Scientist: The target is the FagA protein from Zoogloea sp.: MHTPKQNSIRSLPEYWRWLGTRVRLGLTPDEPRLITAYLETGRQACLADLLHPWQMNEQSFQTLLAAALDPHLPWHWRSHCLNHSHQPLMQLGDFAKRRPEWRPRLITLVEQLSRAKMPPEDRPEEMPYSERATFGRGR

The starting minibinder is: SEEERKEIEEEMLEFIEKAIKIFKKAFEIHLKDGDSNGDDAEEIQEEAEEAKEEAEELQKEFNEVAAKSSNQFLKLFFKMVMFLVFYFLLN

Predicted structure:
Amino acid sequence: MHTPKQNSIRSLPEYWRWLGTRVRLGLTPDEPRLITAYLETGRQACLADLLHPWQMNEQSFQTLLAAALDPHLPWHWRSHCLNHSHQPLMQLGDFAKRRPEWRPRLITLVEQLSRAKMPPEDRPEEMPYSERATFGRGR
Amino acid sequence: SEEERKEIEEEMLEFIEKAIKIFKKAFEIHLKDGDSNGDDAEEIQEEAEEAKEEAEELQKEFNEVAAKSSNQFLKLFFKMVMFLVFYFLLN
């Protein structure tokens, strides 16, 4: 007998993909260490030659940016994702610096940034400054 | 007023567009540095300094506009882009 569910993550790439799904869904918004674990697991998989560094960082960037731009996710989670999204892009830039075959793909990603329009009405939290607990606009 | 809030946010979006343009320039300089055998070092250094001054001015101007807004997402997005600008200009 085996327990494939707990051990169904048989490799770093599978664990990385599972973490990416959790990041994208934002169901545990008070756990920003999930994002760190996602990025670190991807890095470890690349060091072990189990993932291509470009593919891992491009997907990581897209996962974080998509979560950050998703208005259905909690603001705290969106802000954590946005705060980490520069890390994979930094890696892509450094990767492409001496690998000219990857430069057109990087330019495509940068163009996605220039076309990412933030809705002017996207204000998930317009709370007044309050040092009180978690109450937003008490009533 | 809601009209004033919308106008401020549109101005912040214009700053973000400018920041992305500087980011593209910073990235192109980063790529030139990777291609160079030192033949263009002075030109690359001058381009980097110009972009850095442009970024510093943009940051200062954005901070003045952003102080009038409660839109934390736009502030955070601008911060992320500027971090990348300075990263690629300094590395």

Colleague: All structures and binding effects here come from computational prediction, not laboratory measurement.

Scientist: Tyr87, in binder helix 3, touches target Met90 and hydrogen-bonds to Asp94. What does Y87F do?

Colleague: It is predicted to be harmful. Phenylalanine keeps the Met90 contact but loses Asp94, and binder Phe83 loses Met90. The missing hydroxyl probably matters, since it can donate a hydrogen bond to aspartate.

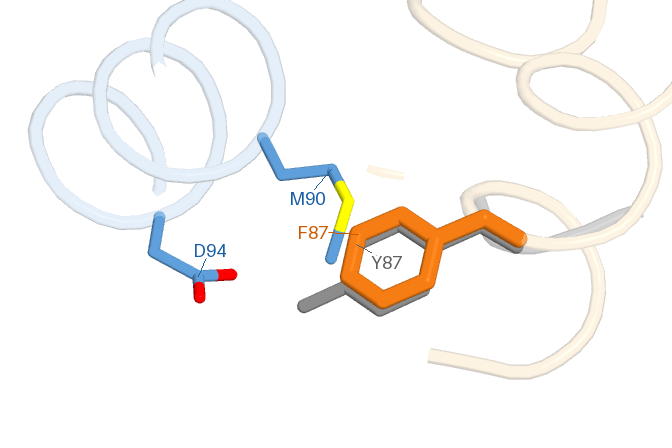
Y87F is shown with the old side chain gray, the new one orange, and target Met90 and Asp94 blue. Throughout, dashed lines are the polar contacts of just the one model drawn; some don't hold up in repeat predictions, and the text doesn't count them.

Scientist: Binder Phe77 lies against target Leu82, Leu113 and Met118. How does F77Y fare?

Colleague: This mutant ranks worse. Tyrosine retains only Leu82, suggesting that a hydroxyl fits poorly among these nonpolar side chains.

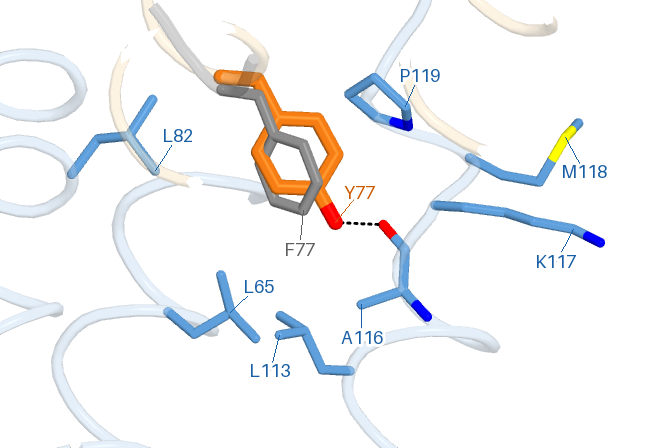
F77Y is shown with target Leu82, Leu113 and Met118.

Scientist: And L84H, where the binder's leucine meets target His86 and Leu89?

Colleague: The predicted effect is negative. Histidine touches both residues too, so the contacts alone don't explain it. Its polar ring may be costlier to bury.

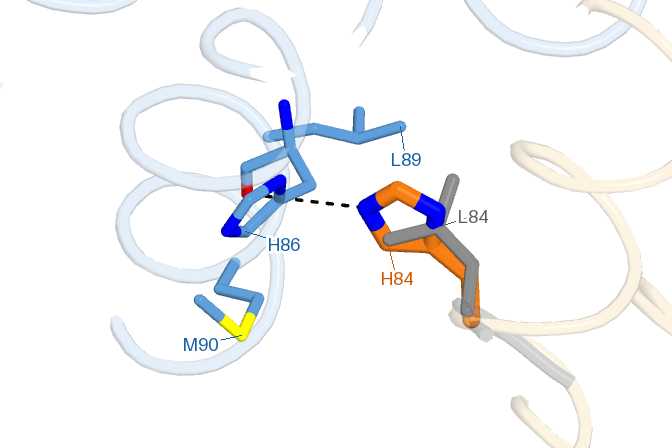
L84H appears beside target His86, Leu89 and Met90.

Scientist: In binder helix 1, Leu13 touches target Met118. What about L13F?

Colleague: It is predicted to be neutral. The ring also rests on Met118, apparently gaining nothing from its extra bulk. The starting design remains our baseline.

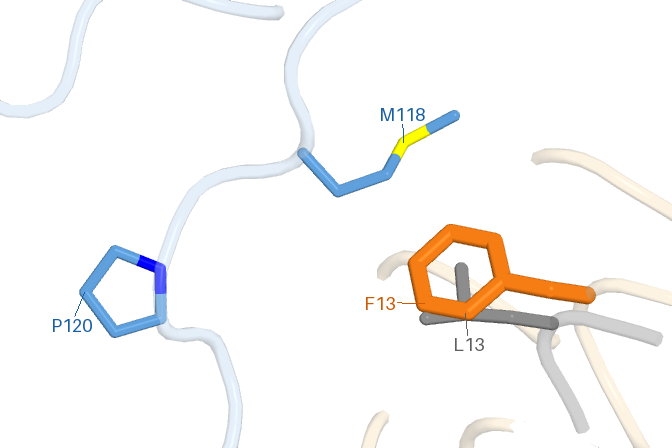
L13F is shown with target Met118 and Pro120.

Scientist: Phe73, in binder helix 3, sits among target Ala68, Leu69, Trp75, Arg78, Leu82 and Met118. What happens with F73Q?

Colleague: It is predicted to diminish binding sharply. The mutant cannot be placed reliably on the target, so its contacts are uncertain. Flexible, polar glutamine probably cannot replace a broad ring in this largely hydrophobic pocket.

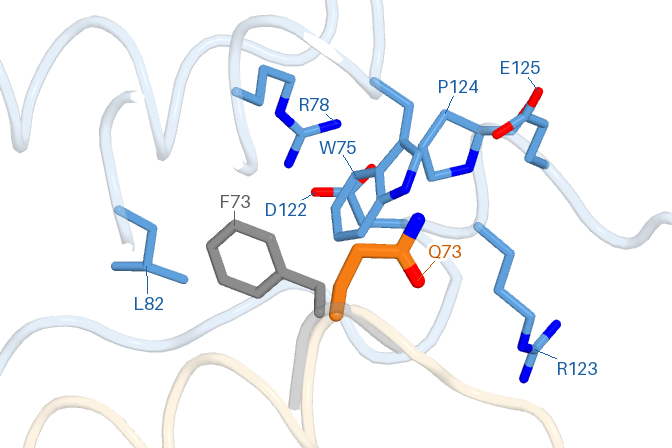
F73Q is laid onto the baseline's pose, with target Trp75, Arg78 and Leu82.

Scientist: What about L13M, at the binder leucine beside target Met118?

Colleague: It ranks about the same and is not kept. Methionine preserves that contact, which may be all this position offers. Elsewhere, binder Leu31 gains target Ala96, and binder Phe73 loses Ala68.

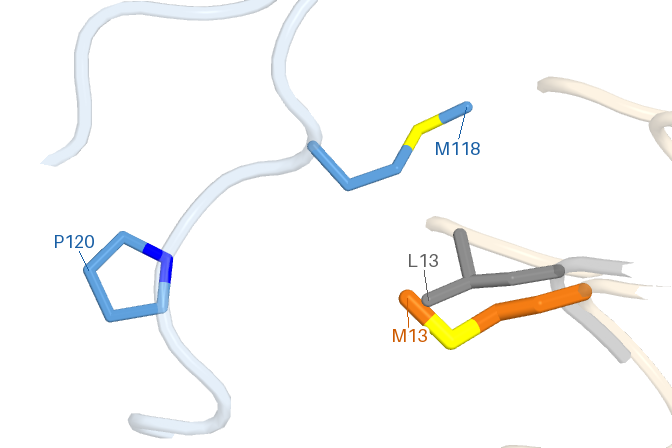
L13M appears with target Met118 and Pro120.

Scientist: Phe83, in binder helix 3, contacts target His86 and Met90. How does F83I do?

Colleague: It is predicted to be helpful and becomes the baseline. Isoleucine touches only His86, and binder Phe73 loses target Ala68. Those losses don't explain the gain, though a smaller side chain might let the helices settle together more easily.

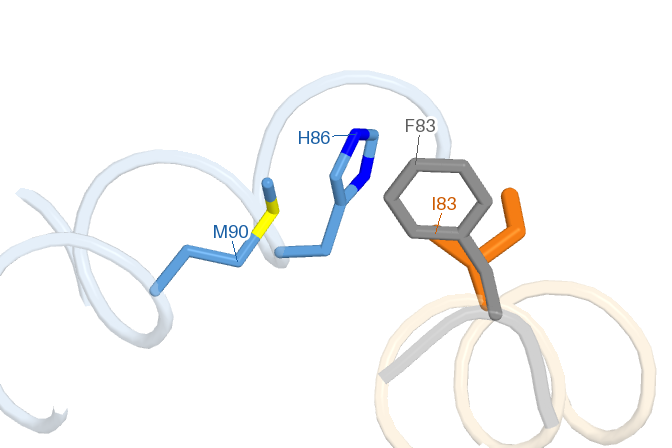
F83I is shown with target His86 and Met90.

Scientist: Binder Phe73 now touches target Leu69, Trp75, Leu82, Met118 and Pro119. What does F73L do?

Colleague: The predicted effect is strongly negative. Leucine keeps Met118 but otherwise shifts to target Arg78, Ser79 and Glu121. Hydrophobicity alone seems insufficient, and the pocket probably needs a large, flat side chain.

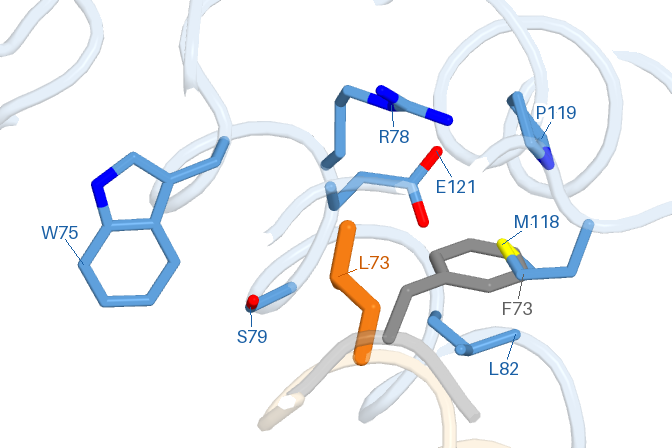
F73L appears among target Trp75, Arg78, Ser79, Leu82, Met118 and Glu121.

Scientist: Binder Leu13 still meets target Met118. How does L13F fare on this baseline?

Colleague: Here it ranks worse. The ring touches Met118, while binder Phe88 loses target Met90. The local contacts don't explain the difference from before, but a replacement's effect can depend on the surrounding sequence.

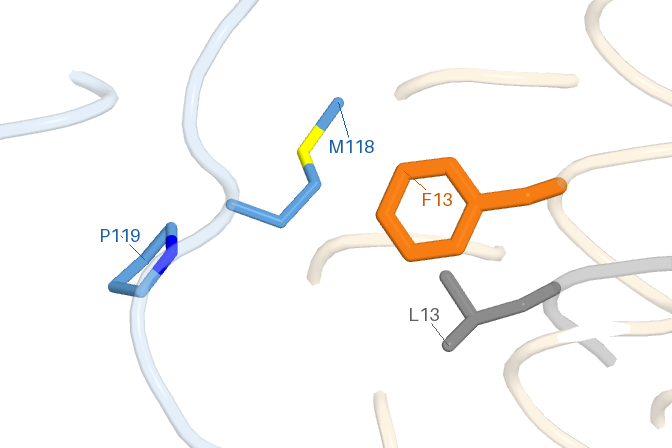
L13F is shown with target Met118 and Pro119.

Scientist: Asp33, in binder helix 1, forms a salt bridge with target Lys97. What about D33K?

Colleague: It is predicted to boost binding and joins F83I in the baseline. The new lysine only grazes Lys97, while binder His30 gains target Gly93. Trading a salt bridge for a like charge would normally be unfavorable, and these contacts offer no clear explanation.

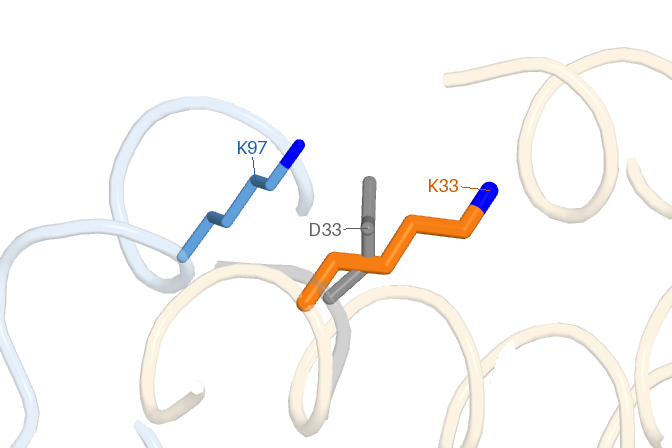
D33K appears beside target Lys97.

Scientist: Arg5, in the same binder helix, has no consistent target contact in this baseline. And R5Y?

Colleague: It is predicted to be harmless, but is not carried forward. Tyrosine finds no lasting partner either, which probably explains the result, although binder Phe23 loses target Leu113.

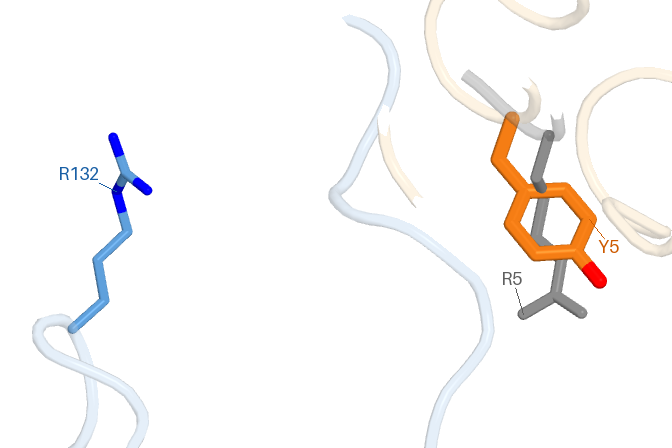
R5Y is shown with target Arg132.

Scientist: Glu47, in binder helix 2, also lacks a stable target contact. What does E47Q do?

Colleague: The ranking hardly moves, so glutamate stays. Glutamine is likewise away from the target, where removing a charge presumably matters little.

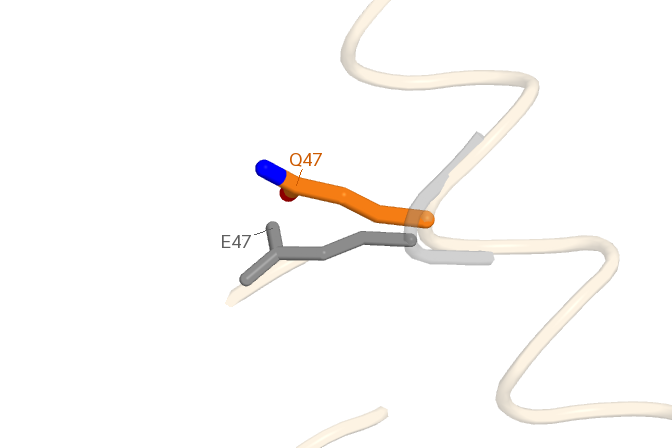
E47Q is shown with no target residue close enough to draw.

Scientist: Ile20, in binder helix 1, rests against target Ser114. How about I20Q?

Colleague: It is predicted to be neutral and is not kept. Glutamine still touches Ser114 and hydrogen-bonds to the target backbone at Leu113, Ser114 and Ala116. However, binder Lys24 and His30 lose hydrogen bonds to target Ser114 and Asp94, respectively, and binder Leu31 loses Ala96. The gains and losses may cancel.

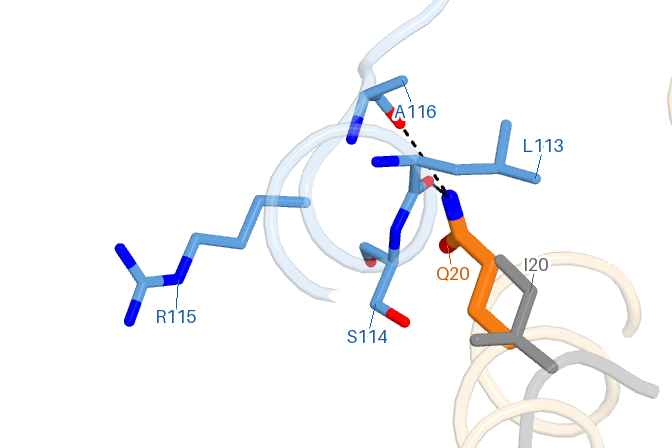
I20Q appears with target Leu113, Ser114 and Ala116.

Scientist: Further along that helix, binder Leu31 touches target Ala96 and Arg103. What happens with L31F?

Colleague: It is predicted to be beneficial and enters the baseline. Phenylalanine keeps both contacts and reaches target Leu106, probably filling hydrophobic space that leucine leaves open. Target Leu113 trades binder Phe23 for Met80, while binder Lys24 loses its hydrogen bond to target Ser114 and binder His30 no longer nestles against Gly93.

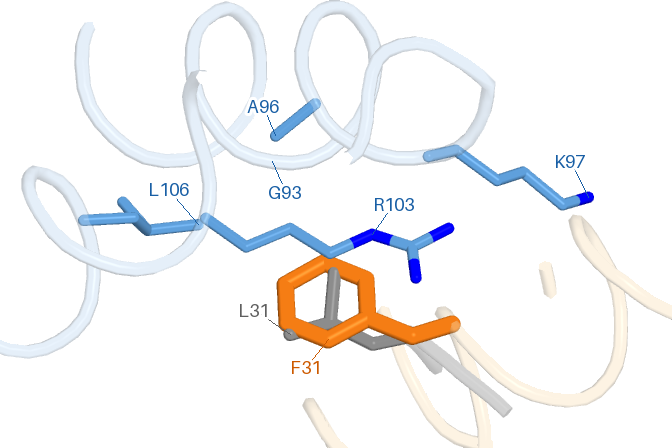
L31F is shown with target Ala96, Arg103 and Leu106.

Scientist: Gln59, in binder helix 2, has no regular partner on the target. What about Q59E?

Colleague: This mutant ranks level with the baseline, which stands. Glutamate makes no lasting contact either, so its charge is probably too remote to matter. Target Leu113 switches back from binder Met80 to Phe23.

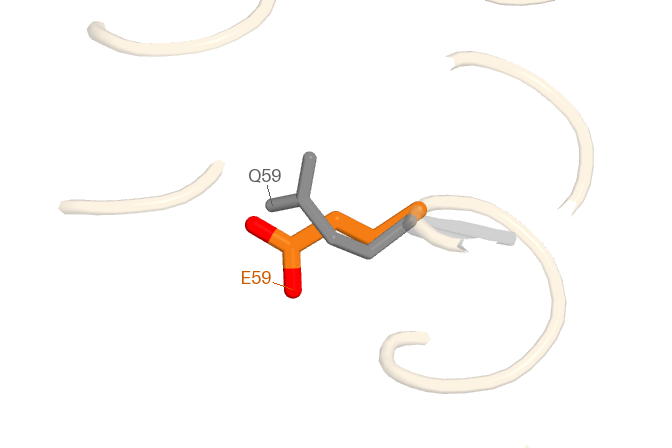
Q59E appears with no target residue near enough to draw.

Scientist: Lys24, in binder helix 1, touches target Val110 and forms a salt bridge with Glu111. How does K24H fare?

Colleague: It is predicted to be harmless, and lysine stays. Histidine keeps Val110 and hydrogen-bonds to Glu111, which may compensate for the salt bridge. Target Leu113 meets binder Ile20 instead of Met80.

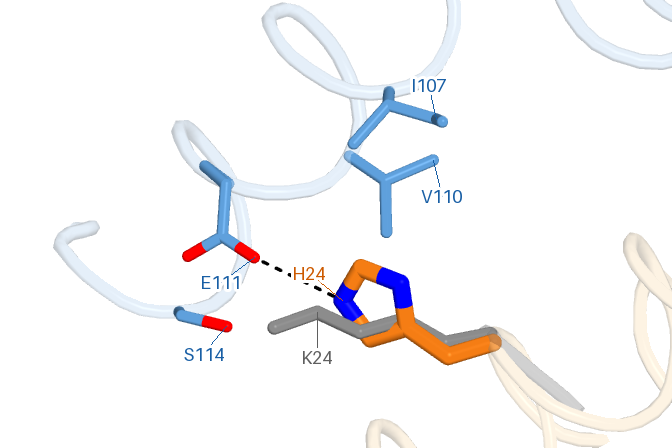
K24H is shown with target Val110 and Glu111.

Scientist: Binder Phe73 now contacts target Leu69, Trp75, Leu82, Met118, Pro119 and Glu121. What does F73W do?

Colleague: The predicted effect is neutral, leaving the baseline unchanged. Tryptophan touches target Ala68, Arg78, Leu82 and Pro119 and hydrogen-bonds to the Ala116 backbone. Binder Leu13 and Ile16 gain target Lys117, and binder Phe77 gains Ser114. Compared with glutamine and leucine, this suggests that a large aromatic ring is what counts.

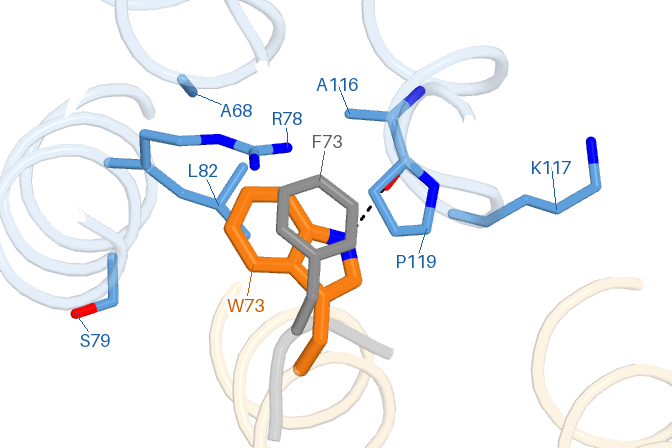
F73W appears among target Ala68, Arg78, Leu82, Ala116 and Pro119.

Scientist: Which design ranks best overall?

Colleague: The F83I/D33K/L31F mutant, which ranks far better than the start and has a confidently predicted interface: SEEERKEIEEEMLEFIEKAIKIFKKAFEIHFKKGDSNGDDAEEIQEEAEEAKEEAEELQKEFNEVAAKSSNQFLKLFFKMVMILVFYFLLN

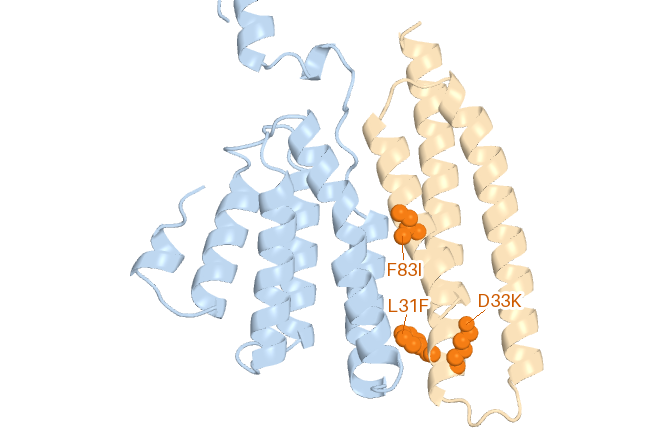
The final complex shows the target in pale blue and the binder in pale orange, with side chains that differ from the start as orange spheres.

Scientist: So what does FagA want from a binder?

Colleague: The predictions favor a mostly hydrophobic face built from binder helices 1 and 3. On helix 3, that means a large aromatic at 73, phenylalanine at 77, leucine at 84, isoleucine over phenylalanine at 83, and tyrosine at 87 to reach target Asp94. On helix 1, they favor phenylalanine at 31 to reach target Leu106 and, for unclear reasons, lysine over aspartate at 33. Binder positions 20 and 24 tolerate hydrogen-bonding alternatives, while the replacements at 5, 13, 47 and 59 bring no predicted gain. The choices to avoid are glutamine or leucine at 73 above all, then added polarity at 77 or 84, losing the hydroxyl at 87, and phenylalanine at 13 alongside Ile83.